# Reviewing a minibinder against a bacterial HEAT repeat protein

The binder covered a largely helical surface toward the C-terminal end of a bacterial HEAT repeat domain-containing protein. Leucines, isoleucines and a phenylalanine formed a nonpolar patch there, bordered by polar side chains and a loop at the end of the chain.

Target sequence, possibly one domain of the full protein: MHFWVVQNKTVPNEILEELTNSDEWRVRHMIASKNKITETIQKKLAIDREVLVRSSIARNKKVKLSVLLLLINDEDEEIRNMAKERIFKGEYNE

Starting minibinder, 66 residues: SMIARLNPDDRRNAEALRSLMVDFLSSGRIDPAQARAFVERLGAELGLSHVADEVLREVAEERRAQ

Backbone model:
């Protein structure tokens, strides 16, 4: 997978969705860090098998409330605590 | 129950709101009225006010039975 594709500012959403299926966690992690990803992509990556991908979603500056709600029961304690704190402080988008 | 009949996404949100409410009441960091108001506001933000109301009702009933 060519990491240069993700650097394109106009990457179509269909391509981003396809990249969330990559076997390479670093690709999925990079997608999770992007501000301009849909709620659907955020939700998919919030239940990703790789803790680092889910953590990136928990830290995403444009994260939706519904996505943080998926993370409050995450198996990882740091992710649970971060999600609960951001919900409490209102640090999310509708 | 109404919650059991929700689509999967709404049911997950209901379960999350429930978890938050129980956590607020257990921690003692805020009083129960403040906790209820907070959960009501989150429900409204999600377009799930009726779900949030049902969650709050269930939690209150459960705690009275204890």
């Amino acid at each position: 997978m060519h990491f240069w594709v993700v650097q394109n500012k106009t990457v179509p959403n269909e391509i981003l969705e396809e990249l969330t299926n990559s076997d390479e966690w670093r690709v999925r992690h990079m997608i999770a860090s992007k501000n301009k990803i849909t709620e659907t992509i955020q939700k998919k990556l919030a239940i990703d098998r790789e803790v680092l991908v889910r953590s990136s979603i928990a830290r995403n500056k444009k994260v939706k409330l519904s996505v943080l709600l998926l993370l409050i029961n995450d198996e990882d304690e740091e992710i649970r605590n971060m999600a609960k704190e951001r919900i409490f402080k209102g640090e999310y988008n509708e | 129950s109404m919650i059991a009949r929700l689509n999967p996404d709404d049911r997950r949100n209901a379960e999350a709101l429930r978890s938050l409410m129980v956590d607020f009441l257990s921690s003692g960091r805020i009083d129960p009225a403040q906790a209820r108001a907070f959960v009501e506001r989150l429900g409204a933000e999600l377009g799930l006010s009726h779900v949030a109301d049902e969650v709050l009702r269930e939690v209150a009933e459960e705690r009275r039975a204890q």

All structures and outcomes here were computed, and none was confirmed by experiment.

At the start, binder helix 1 laid A16, L20 and F24 along target L69, I72 and F88, while its S19 hydrogen-bonded to target N73. Helix 2 set F38, L42 and L46 against target L65, L69, I87 and F88, and its E45 hydrogen-bonded to target Y92. Each variant made one substitution in the running best and was compared with it.

## The two ends of the helix 1 contact

R12Q replaced a helix 1 arginine that only grazed target L70. The variant outperformed the starting design in silico by a wide margin and became the running best. Q12 had no stable contact of its own. Elsewhere, binder L20 and F24 reached target K84 and binder R41 hydrogen-bonded to the backbone of target I87, while binder A16 and S19 lost contacts. Removing a long, charged side chain may have let the helix settle differently.

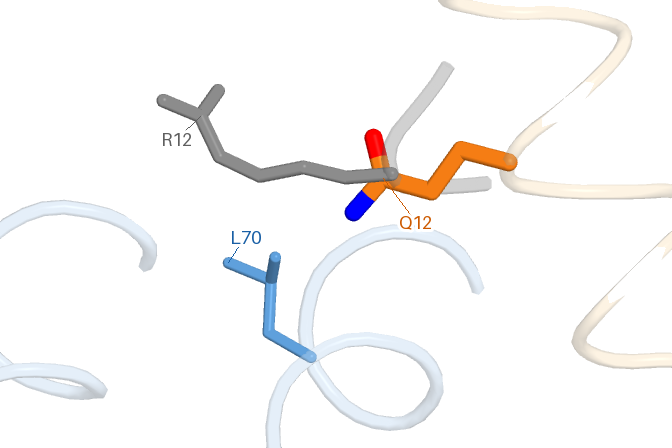
R12Q beside target L70, with the old side chain in gray, the new one in orange and the target in blue. These views use one predicted model apiece and draw its polar contacts as dashes; the text follows the consensus of the predictions, so the two can differ.

F24L changed the helix 1 phenylalanine that lay against target K84 and F88. It was predicted to be very harmful. No reliable binding arrangement emerged, suggesting that leucine, though nonpolar, could not replace the broad ring between the lysine's carbon chain and the target's phenylalanine.

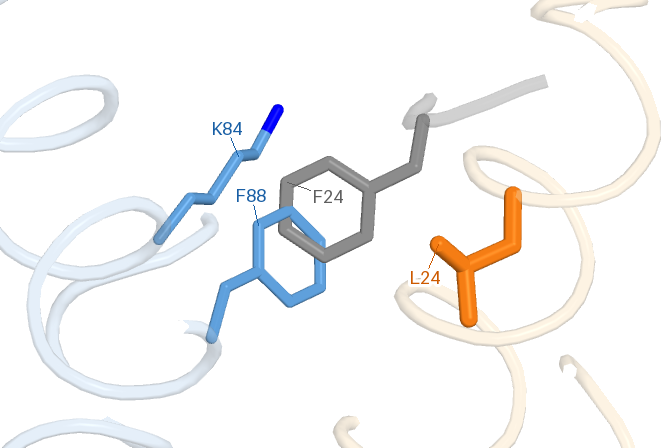
F24L with target K84 and F88.

## Around target Y92 and K84

E45K reversed the charge of the helix 2 glutamate that touched and hydrogen-bonded to target Y92. This variant underperformed badly in silico. K45 formed a salt bridge with target E94 in place of the Y92 contacts, and binder L20, F24 and R41 lost contacts around target K84 and I87. The new ion pair, even with gains near target L69 and L70, apparently did not repay those losses.

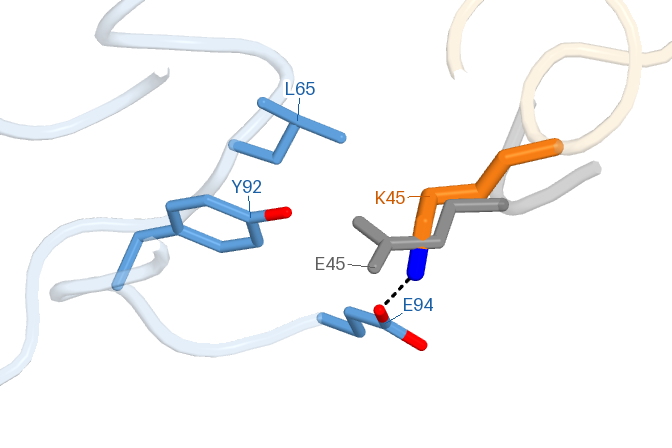
E45K with target L65, Y92 and E94.

E45F offered an aromatic ring in place of the same glutamate and its hydrogen bond to target Y92. The predicted effect was strongly harmful. The binder could not be placed with confidence, perhaps because a rigid ring fitted poorly between target L65 and Y92.

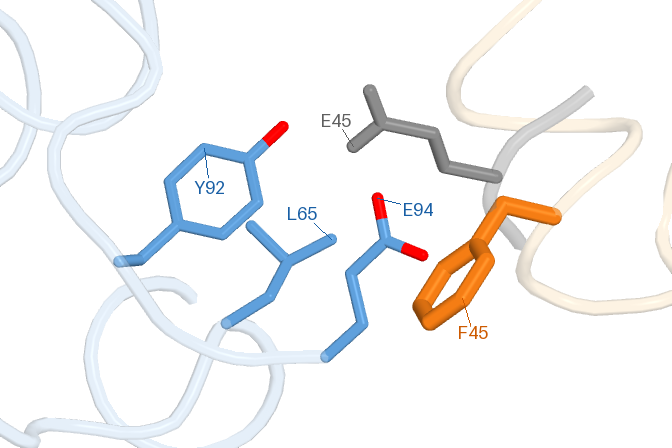
E45F with target L65, Y92 and E94.

F24D put an acid where the binder's ring met target K84 and F88. In silico, it fell far short of the running best. D24 made a salt bridge with K84 but did not reach F88, and the salt bridge from binder D23 to K84 disappeared, although binder D9 gained one with target K43. At K84 the binder seemed merely to have traded one ion pair for another, while giving up nonpolar contact.

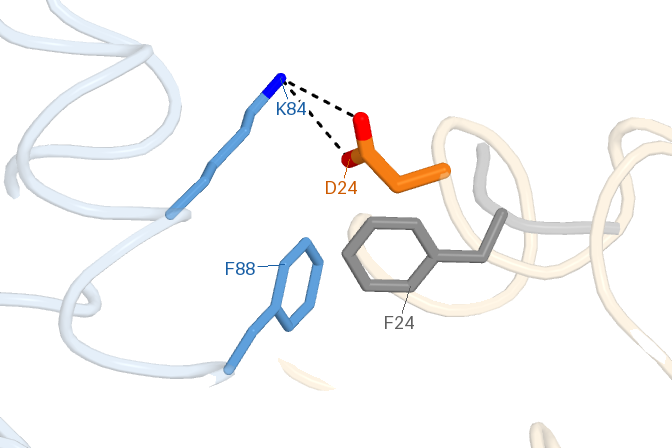
F24D with target K84 and F88, the old binder laid onto the new pose.

## Along target L65 and L69

L42F enlarged a helix 2 leucine that rested on target L65 and I87. The substitution was predicted to do considerable harm. It yielded no dependable complex, plausibly because the ring needed more room than this central position offered.

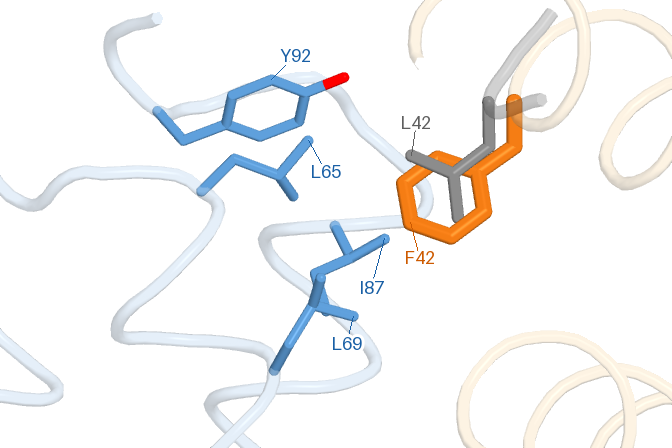
L42F with target L65, L69, I87 and Y92.

N13D turned a helix 1 asparagine, in only faint contact with target L69, into its charged counterpart. The variant underperformed heavily in silico, and its placement was uncertain. So light a contact does not explain the size of the drop, though a charge beside the target's leucines may have been costly.

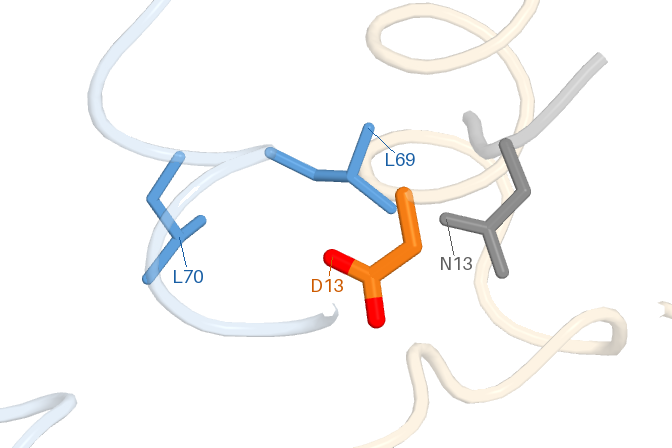
N13D near target L69 and L70, the variant laid onto the earlier design's pose.

L46K put a lysine in place of the helix 2 leucine covering target L65 and L69. It was predicted to be highly harmful. No trustworthy arrangement was found, consistent with the cost of taking a charged group out of water and pressing it against leucines.

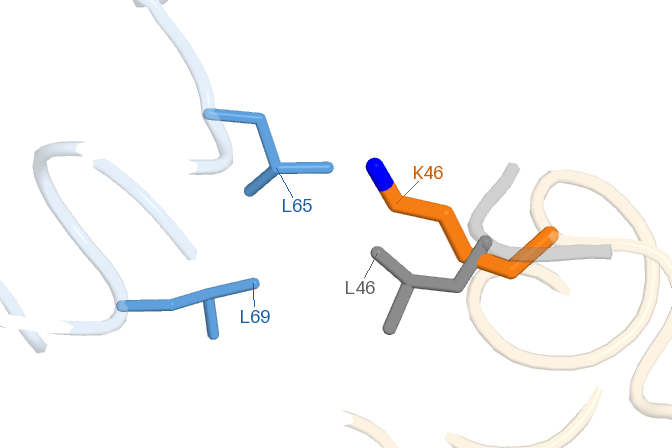
L46K with target L65 and L69, the variant laid onto the earlier design's pose.

E45R exchanged the binder glutamate bonded to target Y92 for arginine. The running best outperformed it by far in silico, and the variant had no convincing docked structure. As with lysine, a long positive side chain seemed ill suited to this spot, despite target E94 nearby.

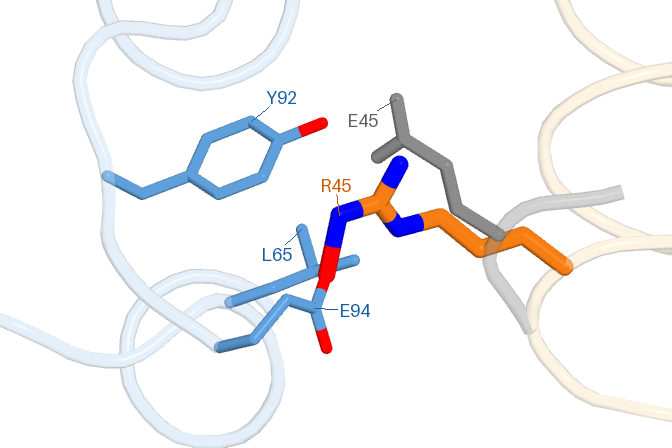
E45R with target L65, Y92 and E94.

A16D added a carboxylate to a helix 1 alanine that just brushed target L69 and I72. The predicted harm was large, and the binder's position became unclear. Alanine's light contact probably concealed a tight, nonpolar space where an acid would find no partner.

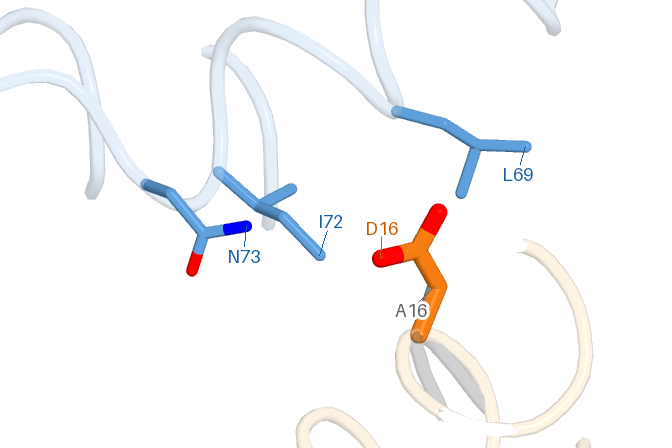
A16D with target L69, I72 and N73, the variant laid onto the earlier design's pose.

## The F88 side and the neighboring loop

F38M replaced the helix 2 phenylalanine lying against target I87 and F88. This was predicted to be helpful, and the variant became the running best. M38 touched F88 alone. Binder Q12 gained contact with target L70, and binder A16 with target L69 and I72, while binder L20 and F24 left target K84 and binder R41 lost its backbone hydrogen bond. A slimmer, flexible side chain may have let the binder lean toward the target's leucines.

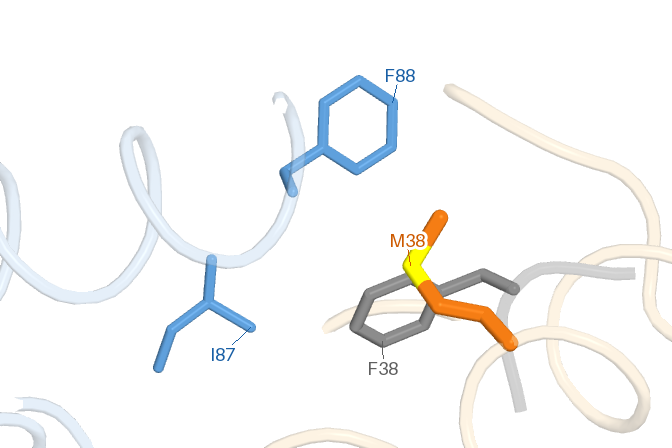
F38M with target I87 and F88.

D23E lengthened the helix 1 aspartate that touched target K84 and formed a salt bridge with it. Although the charge was unchanged, the variant underperformed severely in silico. No firm binding mode was predicted, so the ion pair may have depended on aspartate's shorter reach.

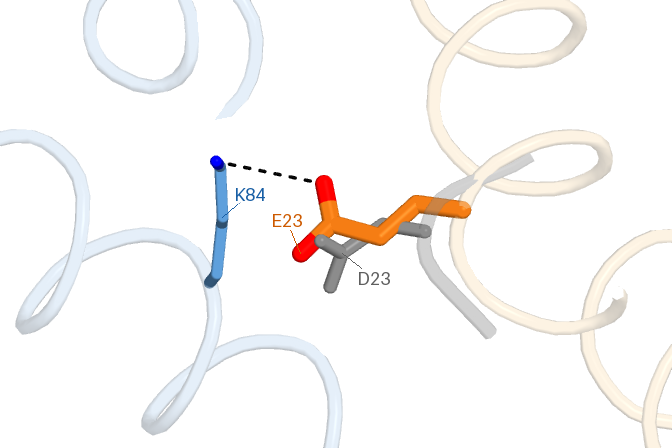
D23E with target K84.

E45K was tried again, now alongside M38, replacing a glutamate that still hydrogen-bonded to target Y92. It was once more predicted to be very harmful. This time the complex was too uncertain to show contacts, suggesting that the change at binder position 38 had done nothing to accommodate lysine.

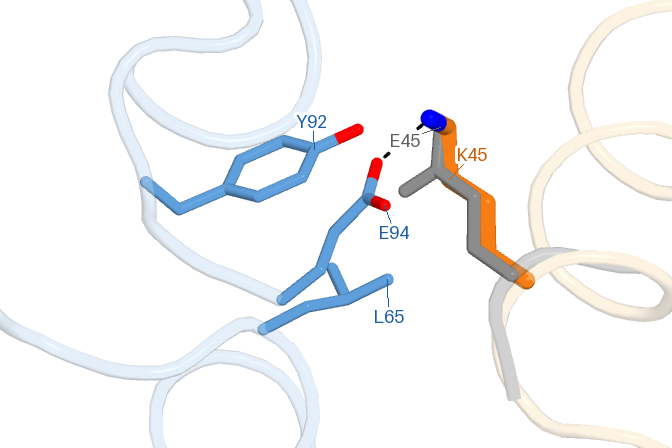
E45K with target L65, Y92 and E94.

M38Q swapped the binder methionine touching target F88 for a polar residue of similar length. The variant underperformed in silico. Q38 kept the F88 contact and hydrogen-bonded to that residue's backbone, and binder R41 regained its bond to target I87. However, binder R29 lost contact with target F88, and binder L46 with target S66. The added hydrogen bonds may not have covered the cost of shedding water from the amide.

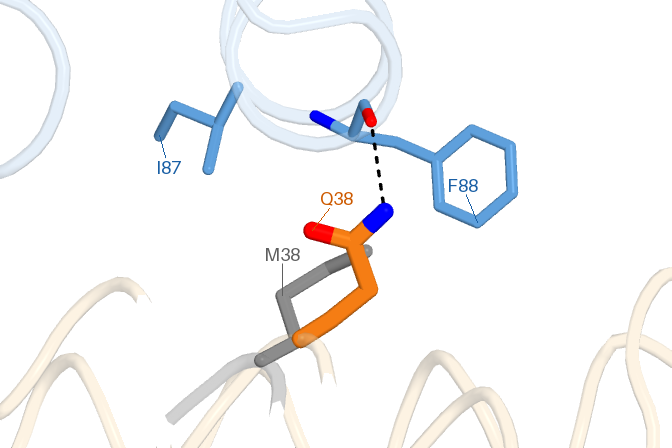
M38Q with target I87 and F88.

## The stretch from target L65 to N73

L46N placed a small amide where the binder's leucine spanned target L65, S66 and L69. Its predicted effect was severely harmful, and no credible complex resulted. Together with L46K, this suggested that the site needed nonpolar cover, since a neutral polar residue had also fared poorly.

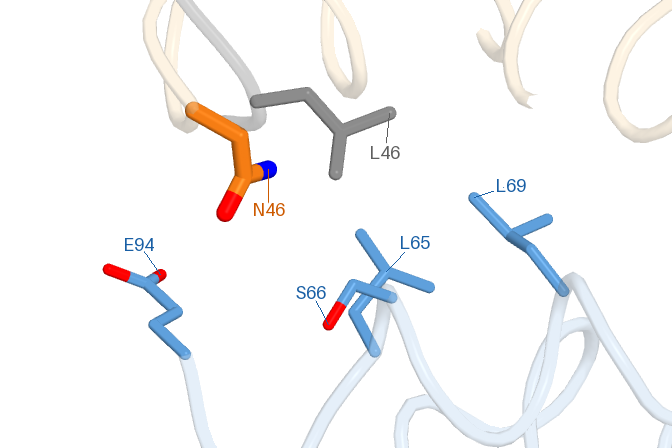
L46N with target L65, S66, L69 and E94, the variant laid onto the earlier design's pose.

A16E introduced glutamate at the binder alanine, which by then sat against target L69 and I72. In silico, the variant greatly underperformed. The binder adopted a different pose, with E16 touching target V5 near the N-terminus. The original site presumably could not house the larger, charged side chain.

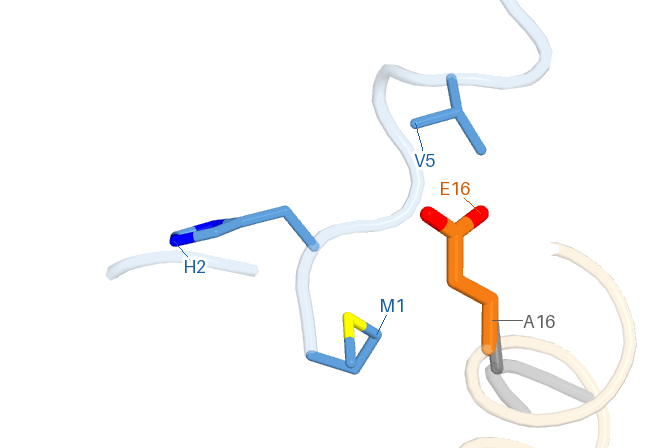
A16E with target M1, H2 and V5, the old binder laid onto the new pose.

Q12Y installed tyrosine where the binder's glutamine had come to rest on target L70. The variant outperformed the running best in silico and took its place. Y12 lay against target L69 and L70 and hydrogen-bonded to their backbone and to target N73. Binder L20 and F24 returned to target K84, while binder A16 lost target L69 and binder M38 lost target F88. Tyrosine probably suited this edge because its ring could cover leucines while its hydroxyl reached polar groups.

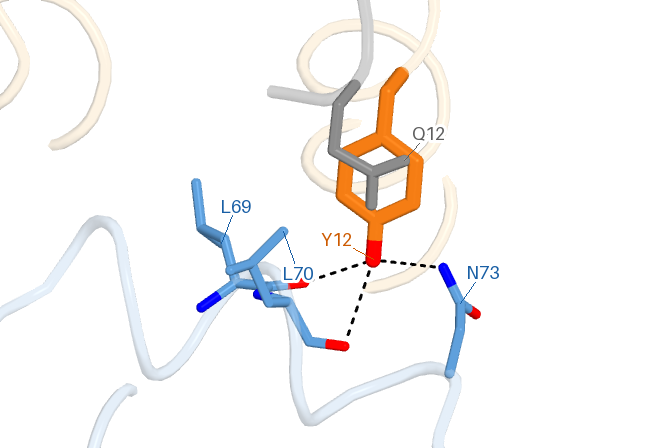
Q12Y with target L69, L70 and N73.

## The groove between target L65, L69 and Y92

E45L replaced the binder glutamate that hydrogen-bonded to target Y92 but also pressed close to the like charge of target E94. The substitution was predicted to be helpful and was carried forward. L45 nestled against target L65 and Y92. Binder L42 shifted from target I87 to Y92, and binder N13 and A16 gained contact with target L69, though A16 left target I72. Relief of repulsion may have contributed, but lysine, arginine and phenylalanine had also removed the negative charge, on earlier backgrounds. Leucine's moderate size and nonpolar shape were the likelier distinction.

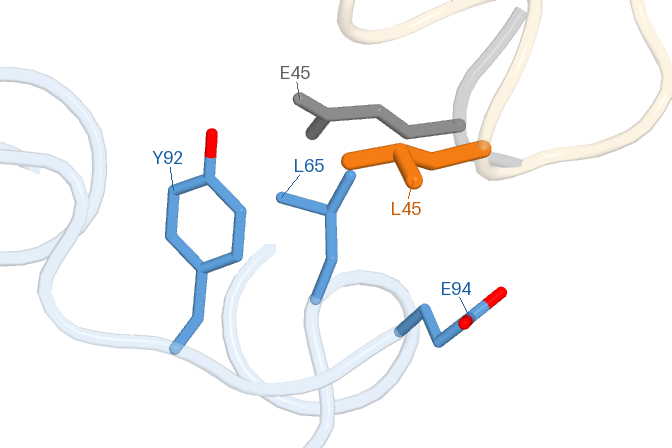
E45L with target L65, Y92 and E94.

A16W put the largest side chain in place of the binder alanine touching target L69. It was predicted to be deeply harmful, and the binder had no well-defined placement. With both acids also disfavored here, lack of room was the simplest shared explanation.

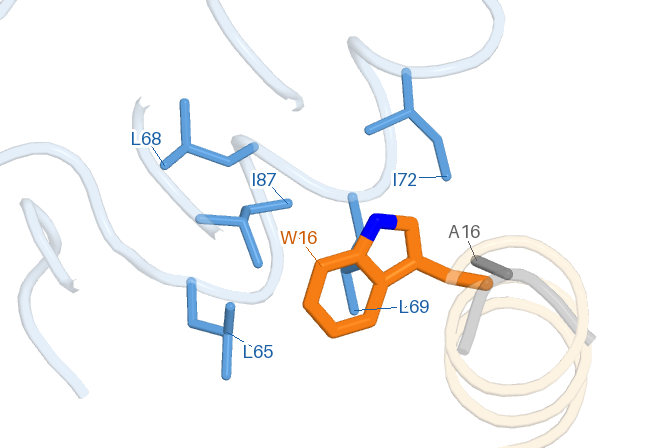
A16W with target L65, L68, L69, I72 and I87, the variant laid onto the earlier design's pose.

## What this target wants from a binder

The best design overall carried R12Y (by way of glutamine), F38M and E45L. It far outperformed the starting design in silico, and its interface was predicted with confidence.

Final sequence: SMIARLNPDDRYNAEALRSLMVDFLSSGRIDPAQARAMVERLGALLGLSHVADEVLREVAEERRAQ

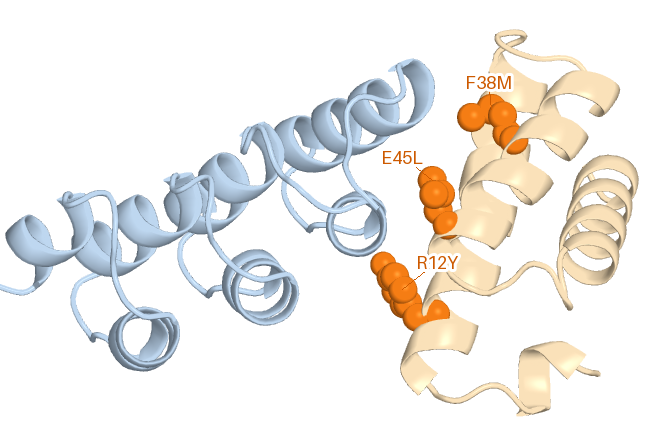
The whole final complex, with the target in pale blue, the binder in pale orange and the side chains that differ from the start as orange spheres.

The predictions favored a nonpolar center built from closely fitting side chains. Binder L42, L45 and L46 covered target L65, S66, L69 and Y92, and leucine was preferred over every alternative tried at those positions. On helix 1, the small A16 and neutral N13 lay against target L69, and F24 was favored against target K84 and F88. Binder L20 bridged target I72, K84 and I87 but was never varied. Methionine was preferred at binder position 38, although it had no steady target contact in the final complex.

Polar interactions were favored at the rim. Binder Y12 combined leucine contact with hydrogen bonds to the target backbone and N73, and the short D23 paired with target K84. Binder R29, also never varied, paired with target E85 and touched target F88.

The predictions argued against acids at binder positions 13, 16 and 24, polar residues at 38 and 46, and positive charges at 45. They also disfavored large rings at 16, 42 and 45, leucine at 24 and a longer acid at 23. A new salt bridge or hydrogen bond was not enough for a predicted gain when nonpolar contacts were lost along with it.